# Nanobody mutations against a DUF4180 domain-containing protein

The target was a DUF4180 domain-containing protein from Cytophagales.

Target sequence: MQVVLDSANINICYDPARKRLYQTWKGYLSVEEFIIAIDISLEYFRKHDINSILSDTTDQAVLAKEGSDYAARVTQEMVKLGLEKIAFVMPKSFFAKLAVEDYTRNTHGRMVGHFSTREEADNWLDKIN

Starting nanobody (numbered sequentially, not by an antibody scheme): QVQLVESGGGLVQAGGSLRLSCVVSGSVSRIVDWGWYRQAPGKQRELVAAIDDGGSTYYVDSVKGRFTISKDNAKKTVYLQMNSLKPEDTADYFCNLVILGDRIDEVWGQGTQVTVSS

This is the structural model for those sequences.
């Protein structure tokens, strides 16, 4: 597993065996920090064979709508590059949960899964391969 | 250790008003959001209203226009003003606090009963 980004509020790792990005969000990120992390993830899709994302938002506080709207738009580009499924490990914060739910409604459907644990999320994503 | 104490519940006639209070005691890390939930007999606990650190609010459709959530950061208190109460609002009401330390943690109050008679 390769470290892509590691900061106080965001860790991104790449697993080439699973063709997967792992995003771990913690606390508060500004919209700008969030957009940078999303852009880095997209660049990895352009350079590598990736078909799935596990987004762990368990410890994420809140995300502005501008950020979630941006993530939904970038997801369309990632689909063109091979993205098949996104699994969220759901946050405890009510407003962070609302942001994930809004993303899911706007991104659509069968490609997004919501889970309580990282293990459940990984197992669901493993069904791609 | 963080504790939540609800107060303000009771018996009220339909059309009446109550104000619930929830006081946070103990040492708290950064507060992320507050919520009021309710649970009627034989039903699952449901969100009623929530407010985040920045003051943004959310209400379930059945209480919009009748209930108002607010907070007082200095007093570490969250309130639920309940107006135009209906018998369907009868439930145990629970305060929920979400805090950010090293991780996100939730804290729940013991609940306060609201009974609305017709």
């Amino acid at each position: 597993m390769q470290v892509v980004l590691d900061s106080a509020n965001i860790n991104i790792c790449y697993d080439p065996a699973r063709k997967r990005l792992y995003q771990t969000w913690k606390g508060y990120l500004s919209v700008e920090e969030f957009i940078i992390a999303i852009d880095i993830s997209l660049e990895y899709f352009r350079k590598h064979d990736i078909n799935s994302i596990l987004s762990d938002t368990t410890d994420q506080a809140v995300l502005a709508k501008e950020g979630s709207d941006y993530a939904a738009r970038v997801t369309q580009e990632m689909v063109k590059l091979g993205l098949e499924k996104i699994a969220f490990v759901m946050p405890k914060s009510f407003f962070a949960k609302l942001a994930v739910e809004d993303y899911t409604r706007n991104t659509h459907g069968r490609m997004v899964g919501h889970f309580s644990t990282r293990e459940e999320a990984d197992n669901w994503l493993d069904k791609i391969n | 250790q963080v504790q939540l104490v609800e107060s303000g519940g009771g018996l009220v006639q339909a059309g009446g008003s109550l104000r619930l209070s929830c006081v946070v005691s103990g040492s708290v890390s950064r507060i992320v959001d507050w919520g009021w939930y309710r649970q009627a007999p034989g039903k699952q606990r449901e969100l009623v209203a929530a407010i985040d650190d920045g003051g943004s609010t959310y209400y379930v459709d059945s209480v919009k226009g009748r209930f108002t959530i607010s907070k007082d950061n200095a007093k570490k208190t969250v309130y639920l003003q309940m107006n135009s109460l209906k018998p369907e609002d009868t439930a145990d009401y629970f305060c929920n606090l979400v805090i950010l330390g090293d991780r996100i943690d939730e804290v729940w109050g013991q609940g306060t009963q609201v009974t609305v008679s017709s």

All structures and effects on binding below are a prediction model's presumably reasonable guesses, not measurements.

Design 1. D33Y replaced a CDR1 aspartate that hydrogen-bonded to target S93 and the backbone of F94, and lay against F95. The design ranked far worse than the starting sequence, which remained the parent. The model could not place it reliably on the target. A bulky ring probably could not reproduce the small carboxylate's hydrogen bonds.

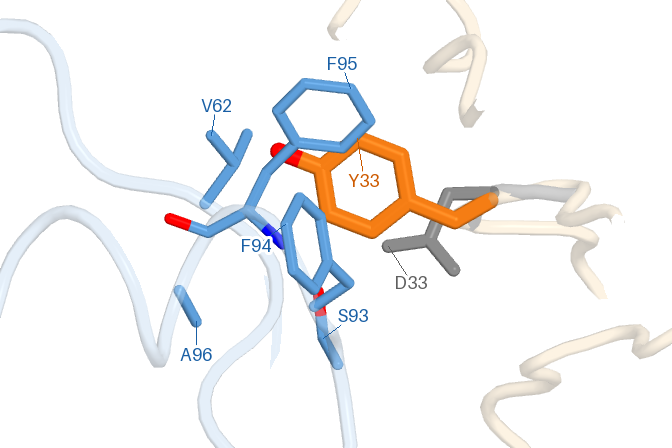
D33Y overlaid on the parent pose, with the old side chain gray, the new one orange, and target V62, S93, F94, F95 and A96 blue. In every panel, a dashed line is a polar contact in that particular model; the text counts only contacts that most of the models share.

Design 2. V98L lengthened a CDR3 valine that rested against target S93. Computed binding went up, and this became the parent sequence. The leucine still met S93, perhaps filling the space better. The contacts did not explain the gain, however: binder A50 lost target F94, binder Y58 lost target L98, and binder R103 lost its salt bridge to target D59.

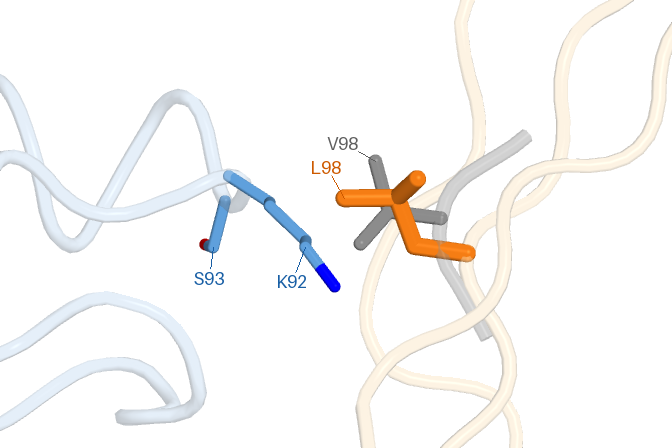
V98L beside target K92 and S93.

Design 3. L100Q put an amide in place of a CDR3 leucine that covered target G27 and Y28. It scored below the parent sequence and was dropped. The glutamine only grazed target G27, D59 and A61, suggesting that a flexible polar group suited this patch less well than a hydrophobic one.

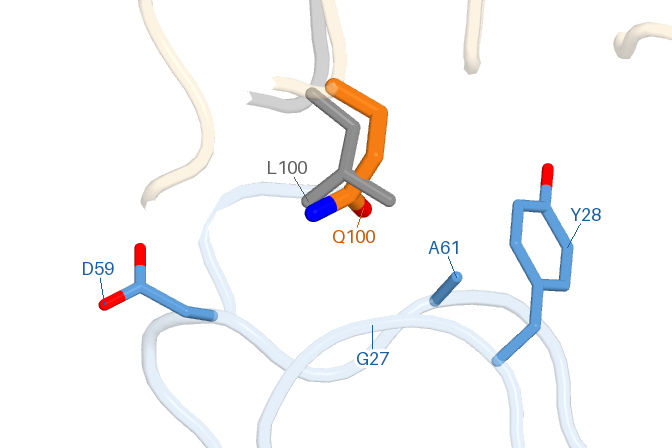
L100Q with target G27, Y28, D59 and A61.

Design 4. D33H+Y58D+I104N altered all three CDRs. D33 had hydrogen-bonded to target S93 and F94, Y58 had leaned on target F94 and F95, and I104 had held target D59 and K92 through packing and backbone hydrogen bonds. The calculation strongly disfavored the combination, and it was discarded. No dependable binding mode emerged. Lost hydrogen bonds or a charge beside the phenylalanines could have been responsible, but the effects were inseparable.

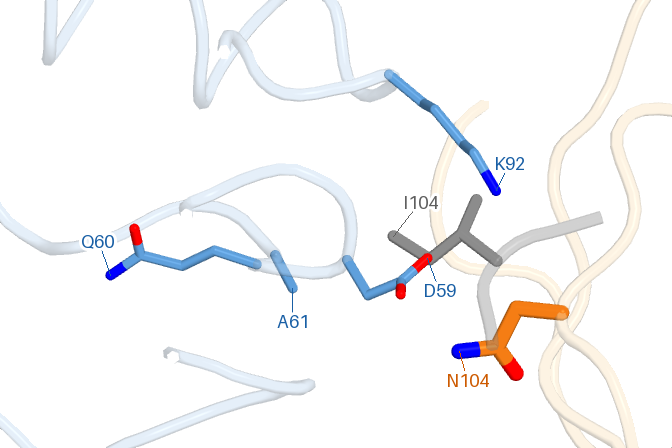
I104N on the parent pose, near target D59, Q60, A61 and K92.

Design 5. D33Y+D52N+L98H changed the aspartate bonded to target S93 and F94, a CDR2 aspartate touching target F95, and the CDR3 leucine against target S93. It underperformed badly in silico, leaving the parent sequence in place. Its position on the target was uncertain. D33Y alone had done similar damage, so little could be learned about the other two mutations.

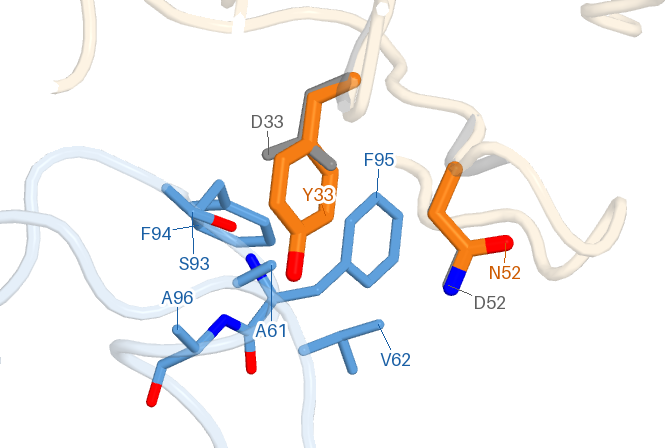
D33Y+D52N on the parent pose, with target A61, V62, S93, F94, F95 and A96.

Design 6. I104W enlarged the CDR3 isoleucine that packed against target D59 and K92 and formed backbone hydrogen bonds with both. Computed binding fell sharply, and the mutation was not kept. The tryptophan reached target G27, D59, Q60 and A61, but retained only the hydrogen bond to K92. Binder V32 lost target A61 and binder L100 lost target G27, although binder D33 and L98 gained packing against target S93 and K92, respectively. The large ring seemingly made its contacts by displacing its neighbors.

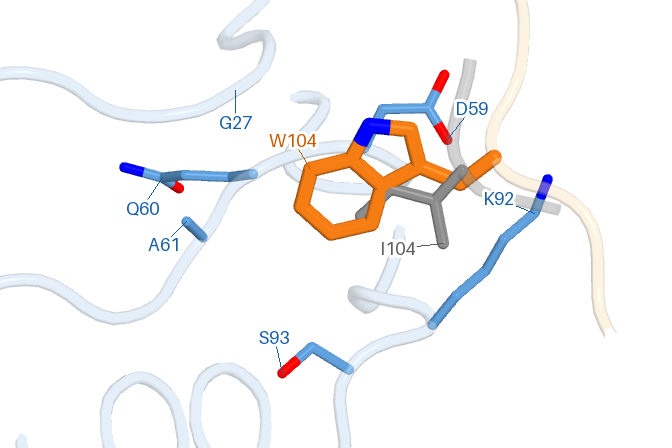
I104W among target G27, D59, Q60, A61, K92 and S93.

Design 7. D102Q neutralized a CDR3 aspartate that only brushed target K26. The design ranked about level with the parent sequence and was not carried forward. The glutamine was just as peripheral, so the charge here probably contributed little despite the nearby lysine.

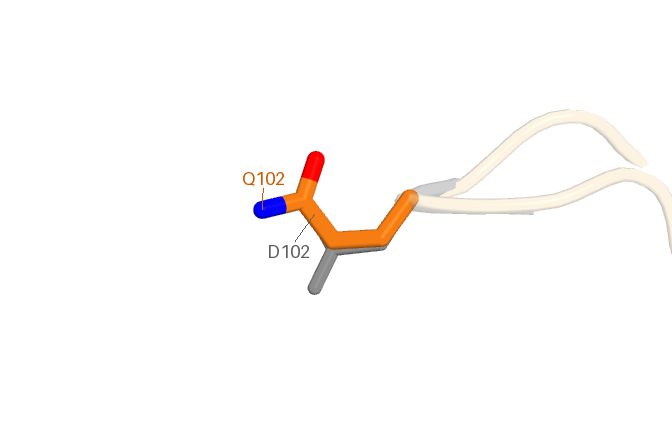
D102Q, with no target residue near enough to draw.

Design 8. D33M exchanged the CDR1 carboxylate bonded to target S93 and F94 for a flexible thioether. It scored far below the parent sequence and was set aside. No convincing complex was predicted. Methionine can adapt its shape but accepts hydrogen bonds poorly, which pointed to polar chemistry, beyond simple fit, as the requirement.

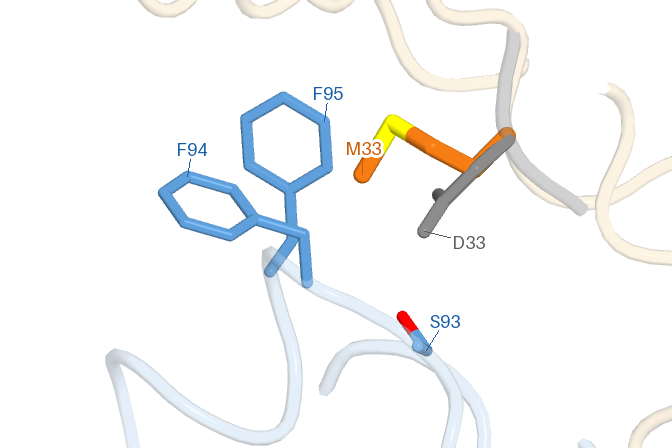
D33M superimposed on the parent pose by target S93, F94 and F95.

Design 9. D52I made a hydrophobic residue of the CDR2 aspartate lying against target F95. The design ranked worse, and the parent sequence stood. The isoleucine still touched F95, so the contacts offered no clear explanation. Its branched shape may have fitted the loop poorly.

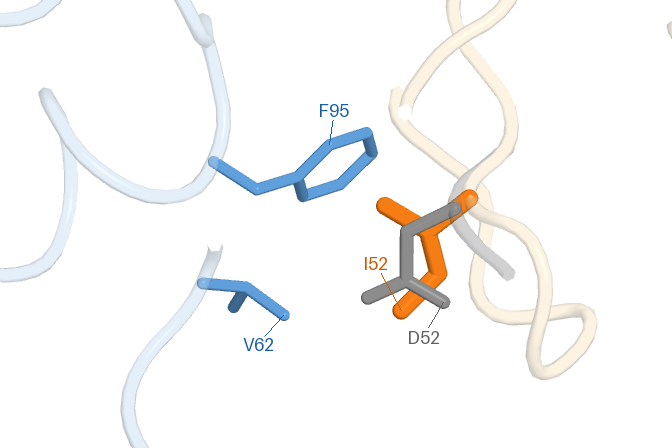
D52I next to target V62 and F95.

Design 10. I51L+S56N+I104V changed two CDR2 residues at the fringe of target F95 and shortened the isoleucine against target D59 and K92. The calculation disfavored it, and none of the mutations was retained. Binder L51 and N56 stayed marginal, while V104 kept the packing and backbone hydrogen bonds. A subtle loss of fit was possible, but the contacts singled out no cause.

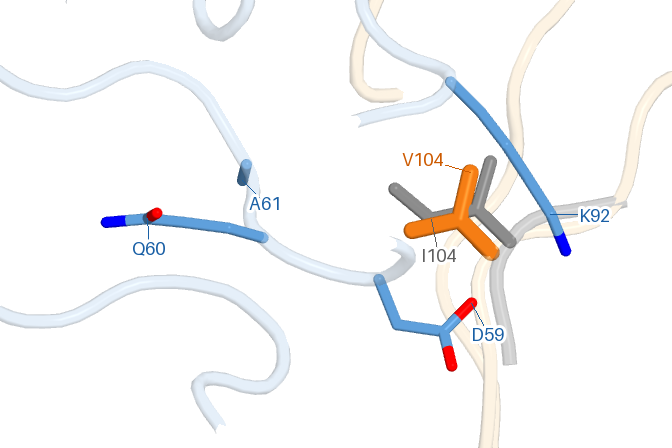
I104V with target D59, Q60, A61 and K92.

Design 11. A50W+Y58L+I104K replaced the CDR2 alanine against target F95, the tyrosine against target F94 and F95, and the isoleucine against target D59 and K92. Computed binding went down steeply, so the parent sequence was unchanged. The model found no trustworthy arrangement of the two proteins. Tryptophan may have crowded F95, or lysine may have been repelled by K92, though neither was tested alone.

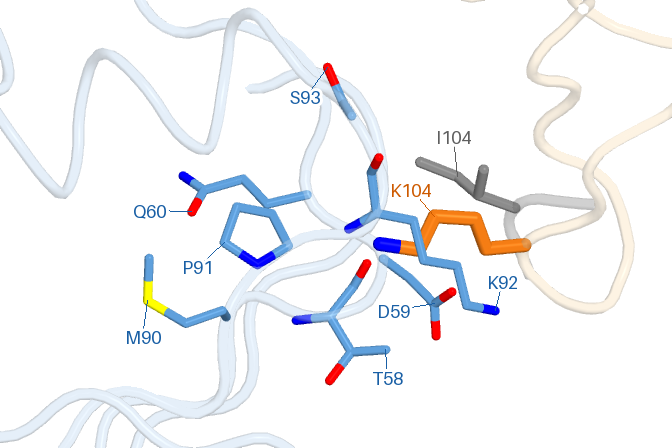
I104K on the parent pose, amid target T58, D59, Q60, M90, P91, K92 and S93.

Design 12. L98D introduced a charge at the binder leucine resting on target S93. It ranked far below the parent sequence and was rejected. The nanobody could not be docked with confidence. Since valine and leucine had both supported a complex, the likely problem was the cost of shielding a carboxylate from water at a site suited to nonpolar packing.

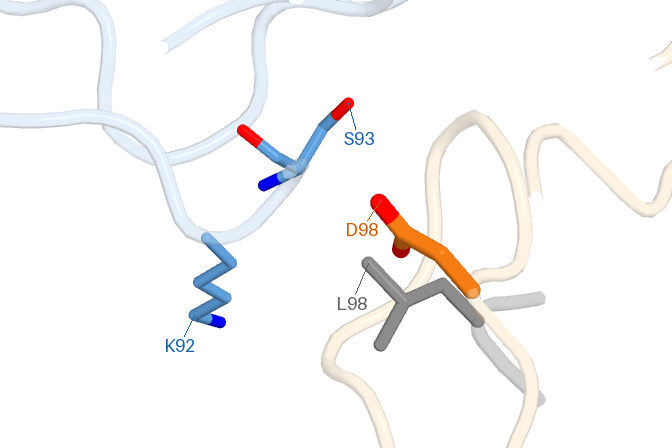
L98D overlaid on the parent pose beside target K92 and S93.

Design 13. D33L swapped the aspartate hydrogen-bonded to target S93 and F94 for a nonpolar residue of similar shape. The calculation heavily disfavored it, and the aspartate stayed. No reliable pose was obtained. With shape roughly conserved, the result strengthened the inference that this position needed a hydrogen-bond acceptor.

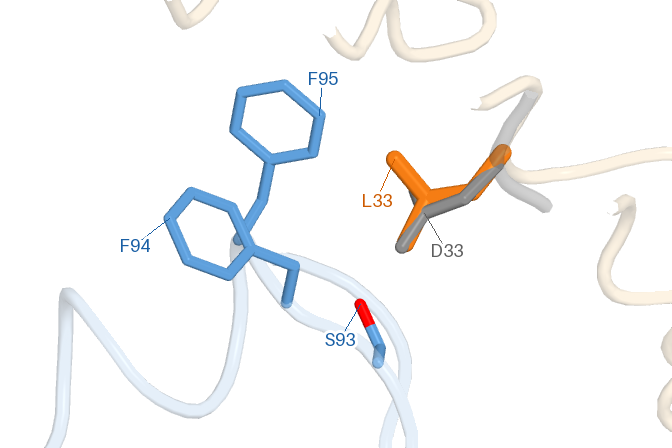
D33L on the parent pose, facing target S93, F94 and F95.

Design 14. R30K+L98I+I104S altered the CDR1 arginine lying on target Y28, the leucine on target S93, and the isoleucine on target D59 and K92. It underperformed the parent sequence by a wide margin in silico and was dropped. Its placement was too uncertain to assign contacts. Serine removed the most nonpolar surface, but the two conservative mutations could also have contributed.

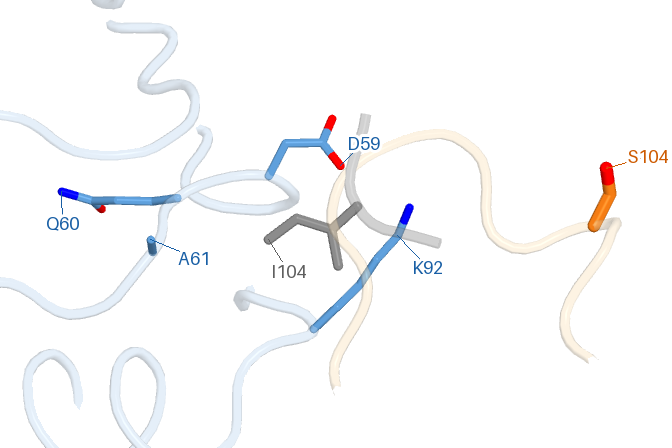
I104S superimposed on the parent pose near target D59, Q60, A61 and K92.

Design 15. V32G removed the CDR1 side chain that touched target A61. The design scored far below the parent sequence, which kept its valine. The glycine made no consistent target contact, and binder L100 also came away from target G27 and Y28. The valine may therefore have steadied CDR1 and propped up the neighboring CDR3.

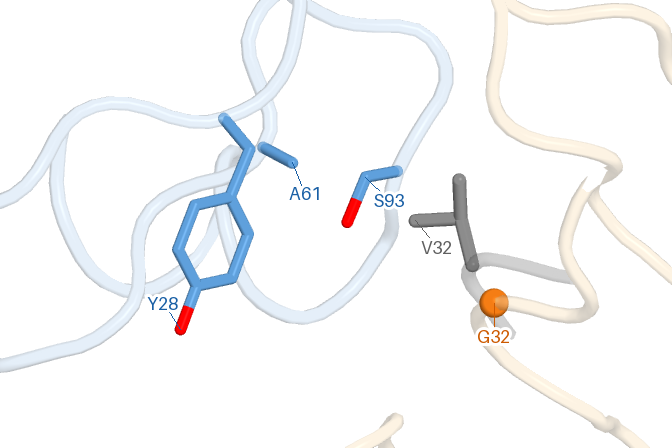
V32G with target Y28, A61 and S93.

Design 16. Y58F took the hydroxyl off the CDR2 tyrosine set against target F94 and F95. Computed binding was essentially unchanged, and the tyrosine was retained. The phenylalanine met the same rings, while binder D33 gained packing against target S93. The aromatic ring, rather than its hydroxyl, appeared to do the work.

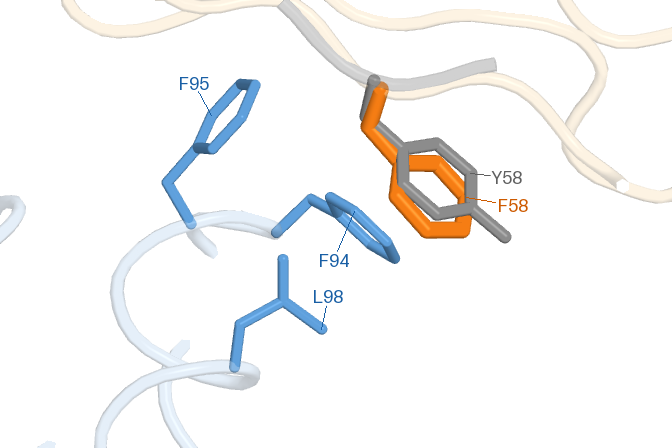
Y58F beside target F94, F95 and L98.

Design 17. D33E added a methylene to the aspartate that hydrogen-bonded to target S93 and the F94 backbone and touched F95. It outperformed the parent sequence in silico and replaced it. The glutamate kept those bonds, added one to the F95 backbone, and packed along S93, F94 and F95. Binder R103 regained its salt bridge to target D59, while binder V32 lost target A61. The longer reach probably placed the carboxylate better against the backbone NH groups exposed where the target helix begins.

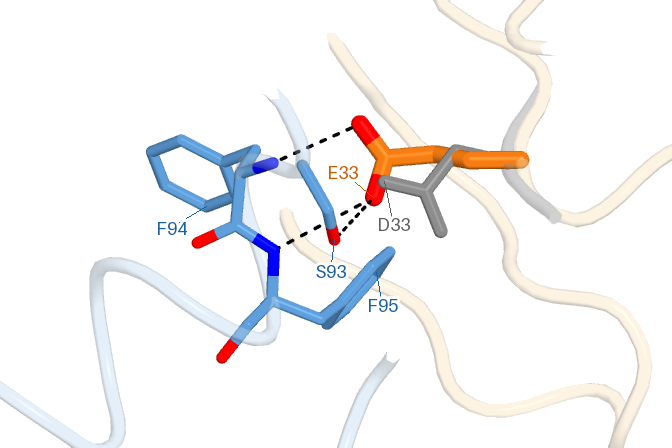
D33E with target S93, F94 and F95.

Design 18. D52A+S56R+L100Y changed the aspartate against target F95, a serine that only skimmed that ring, and the leucine over target G27 and Y28. It scored above the parent sequence, and all three mutations were kept. Binder A52 and R56 both packed against F95, and Y100 lay on G27. Binder E33 lost its bond to the F95 backbone. Binder R103 lost its salt bridge to target D59 but also no longer sat near the like charge of target K92. Arginine's added cover of F95 may have helped, though no mutation could be credited individually.

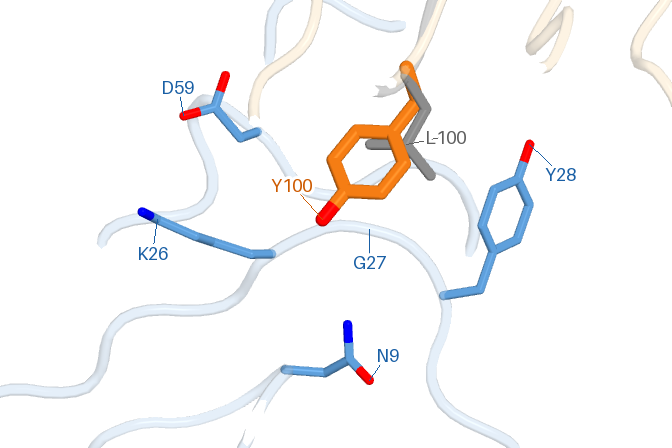
L100Y among target N9, K26, G27, Y28 and D59.

Design 18 was the best overall. It carried D33E+D52A+S56R+V98L+L100Y, ranked far better than the starting nanobody, and had a confidently predicted interface.

Final sequence: QVQLVESGGGLVQAGGSLRLSCVVSGSVSRIVEWGWYRQAPGKQRELVAAIADGGRTYYVDSVKGRFTISKDNAKKTVYLQMNSLKPEDTADYFCNLLIYGDRIDEVWGQGTQVTVSS

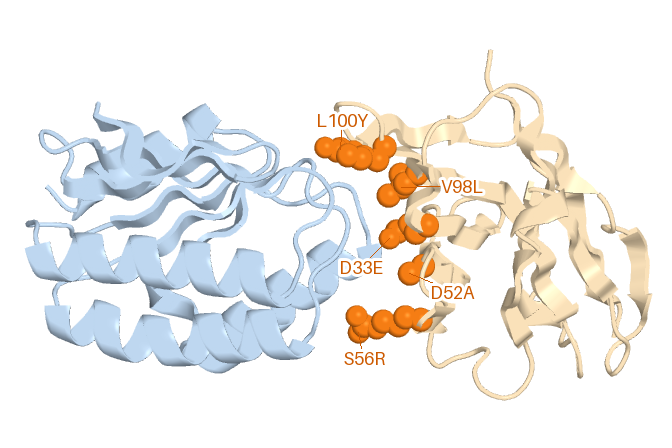
The final complex, with the target pale blue, the binder pale orange, and side chains that differ from the start as orange spheres.

Above all, the predictions favored a carboxylate at binder position 33, hydrogen-bonded to target S93 and the F94 backbone, with glutamate ahead of aspartate. Target F94 and F95 were surrounded by binder L47 from the framework and A50, A52, R56 and Y58 from CDR2, with phenylalanine serving about equally at 58. In CDR3, the calculation preferred leucine at 98 against target S93 and isoleucine at 104 against target D59 and K92, with its backbone hydrogen bonds intact. Leucine or tyrosine at 100 covered target G27, while binder R30 and V32 met target Y28 and A61. Binder A52, R56 and Y100 were supported only as a set.

In the binder, the predictions argued against aromatic or nonpolar residues at 33, glycine at 32, isoleucine at 52, aspartate at 98, glutamine at 100 and tryptophan at 104. They favored modest extensions that preserved a position's chemistry, as at 33 and 98, over bulk that reached more of the target at its neighbors' expense.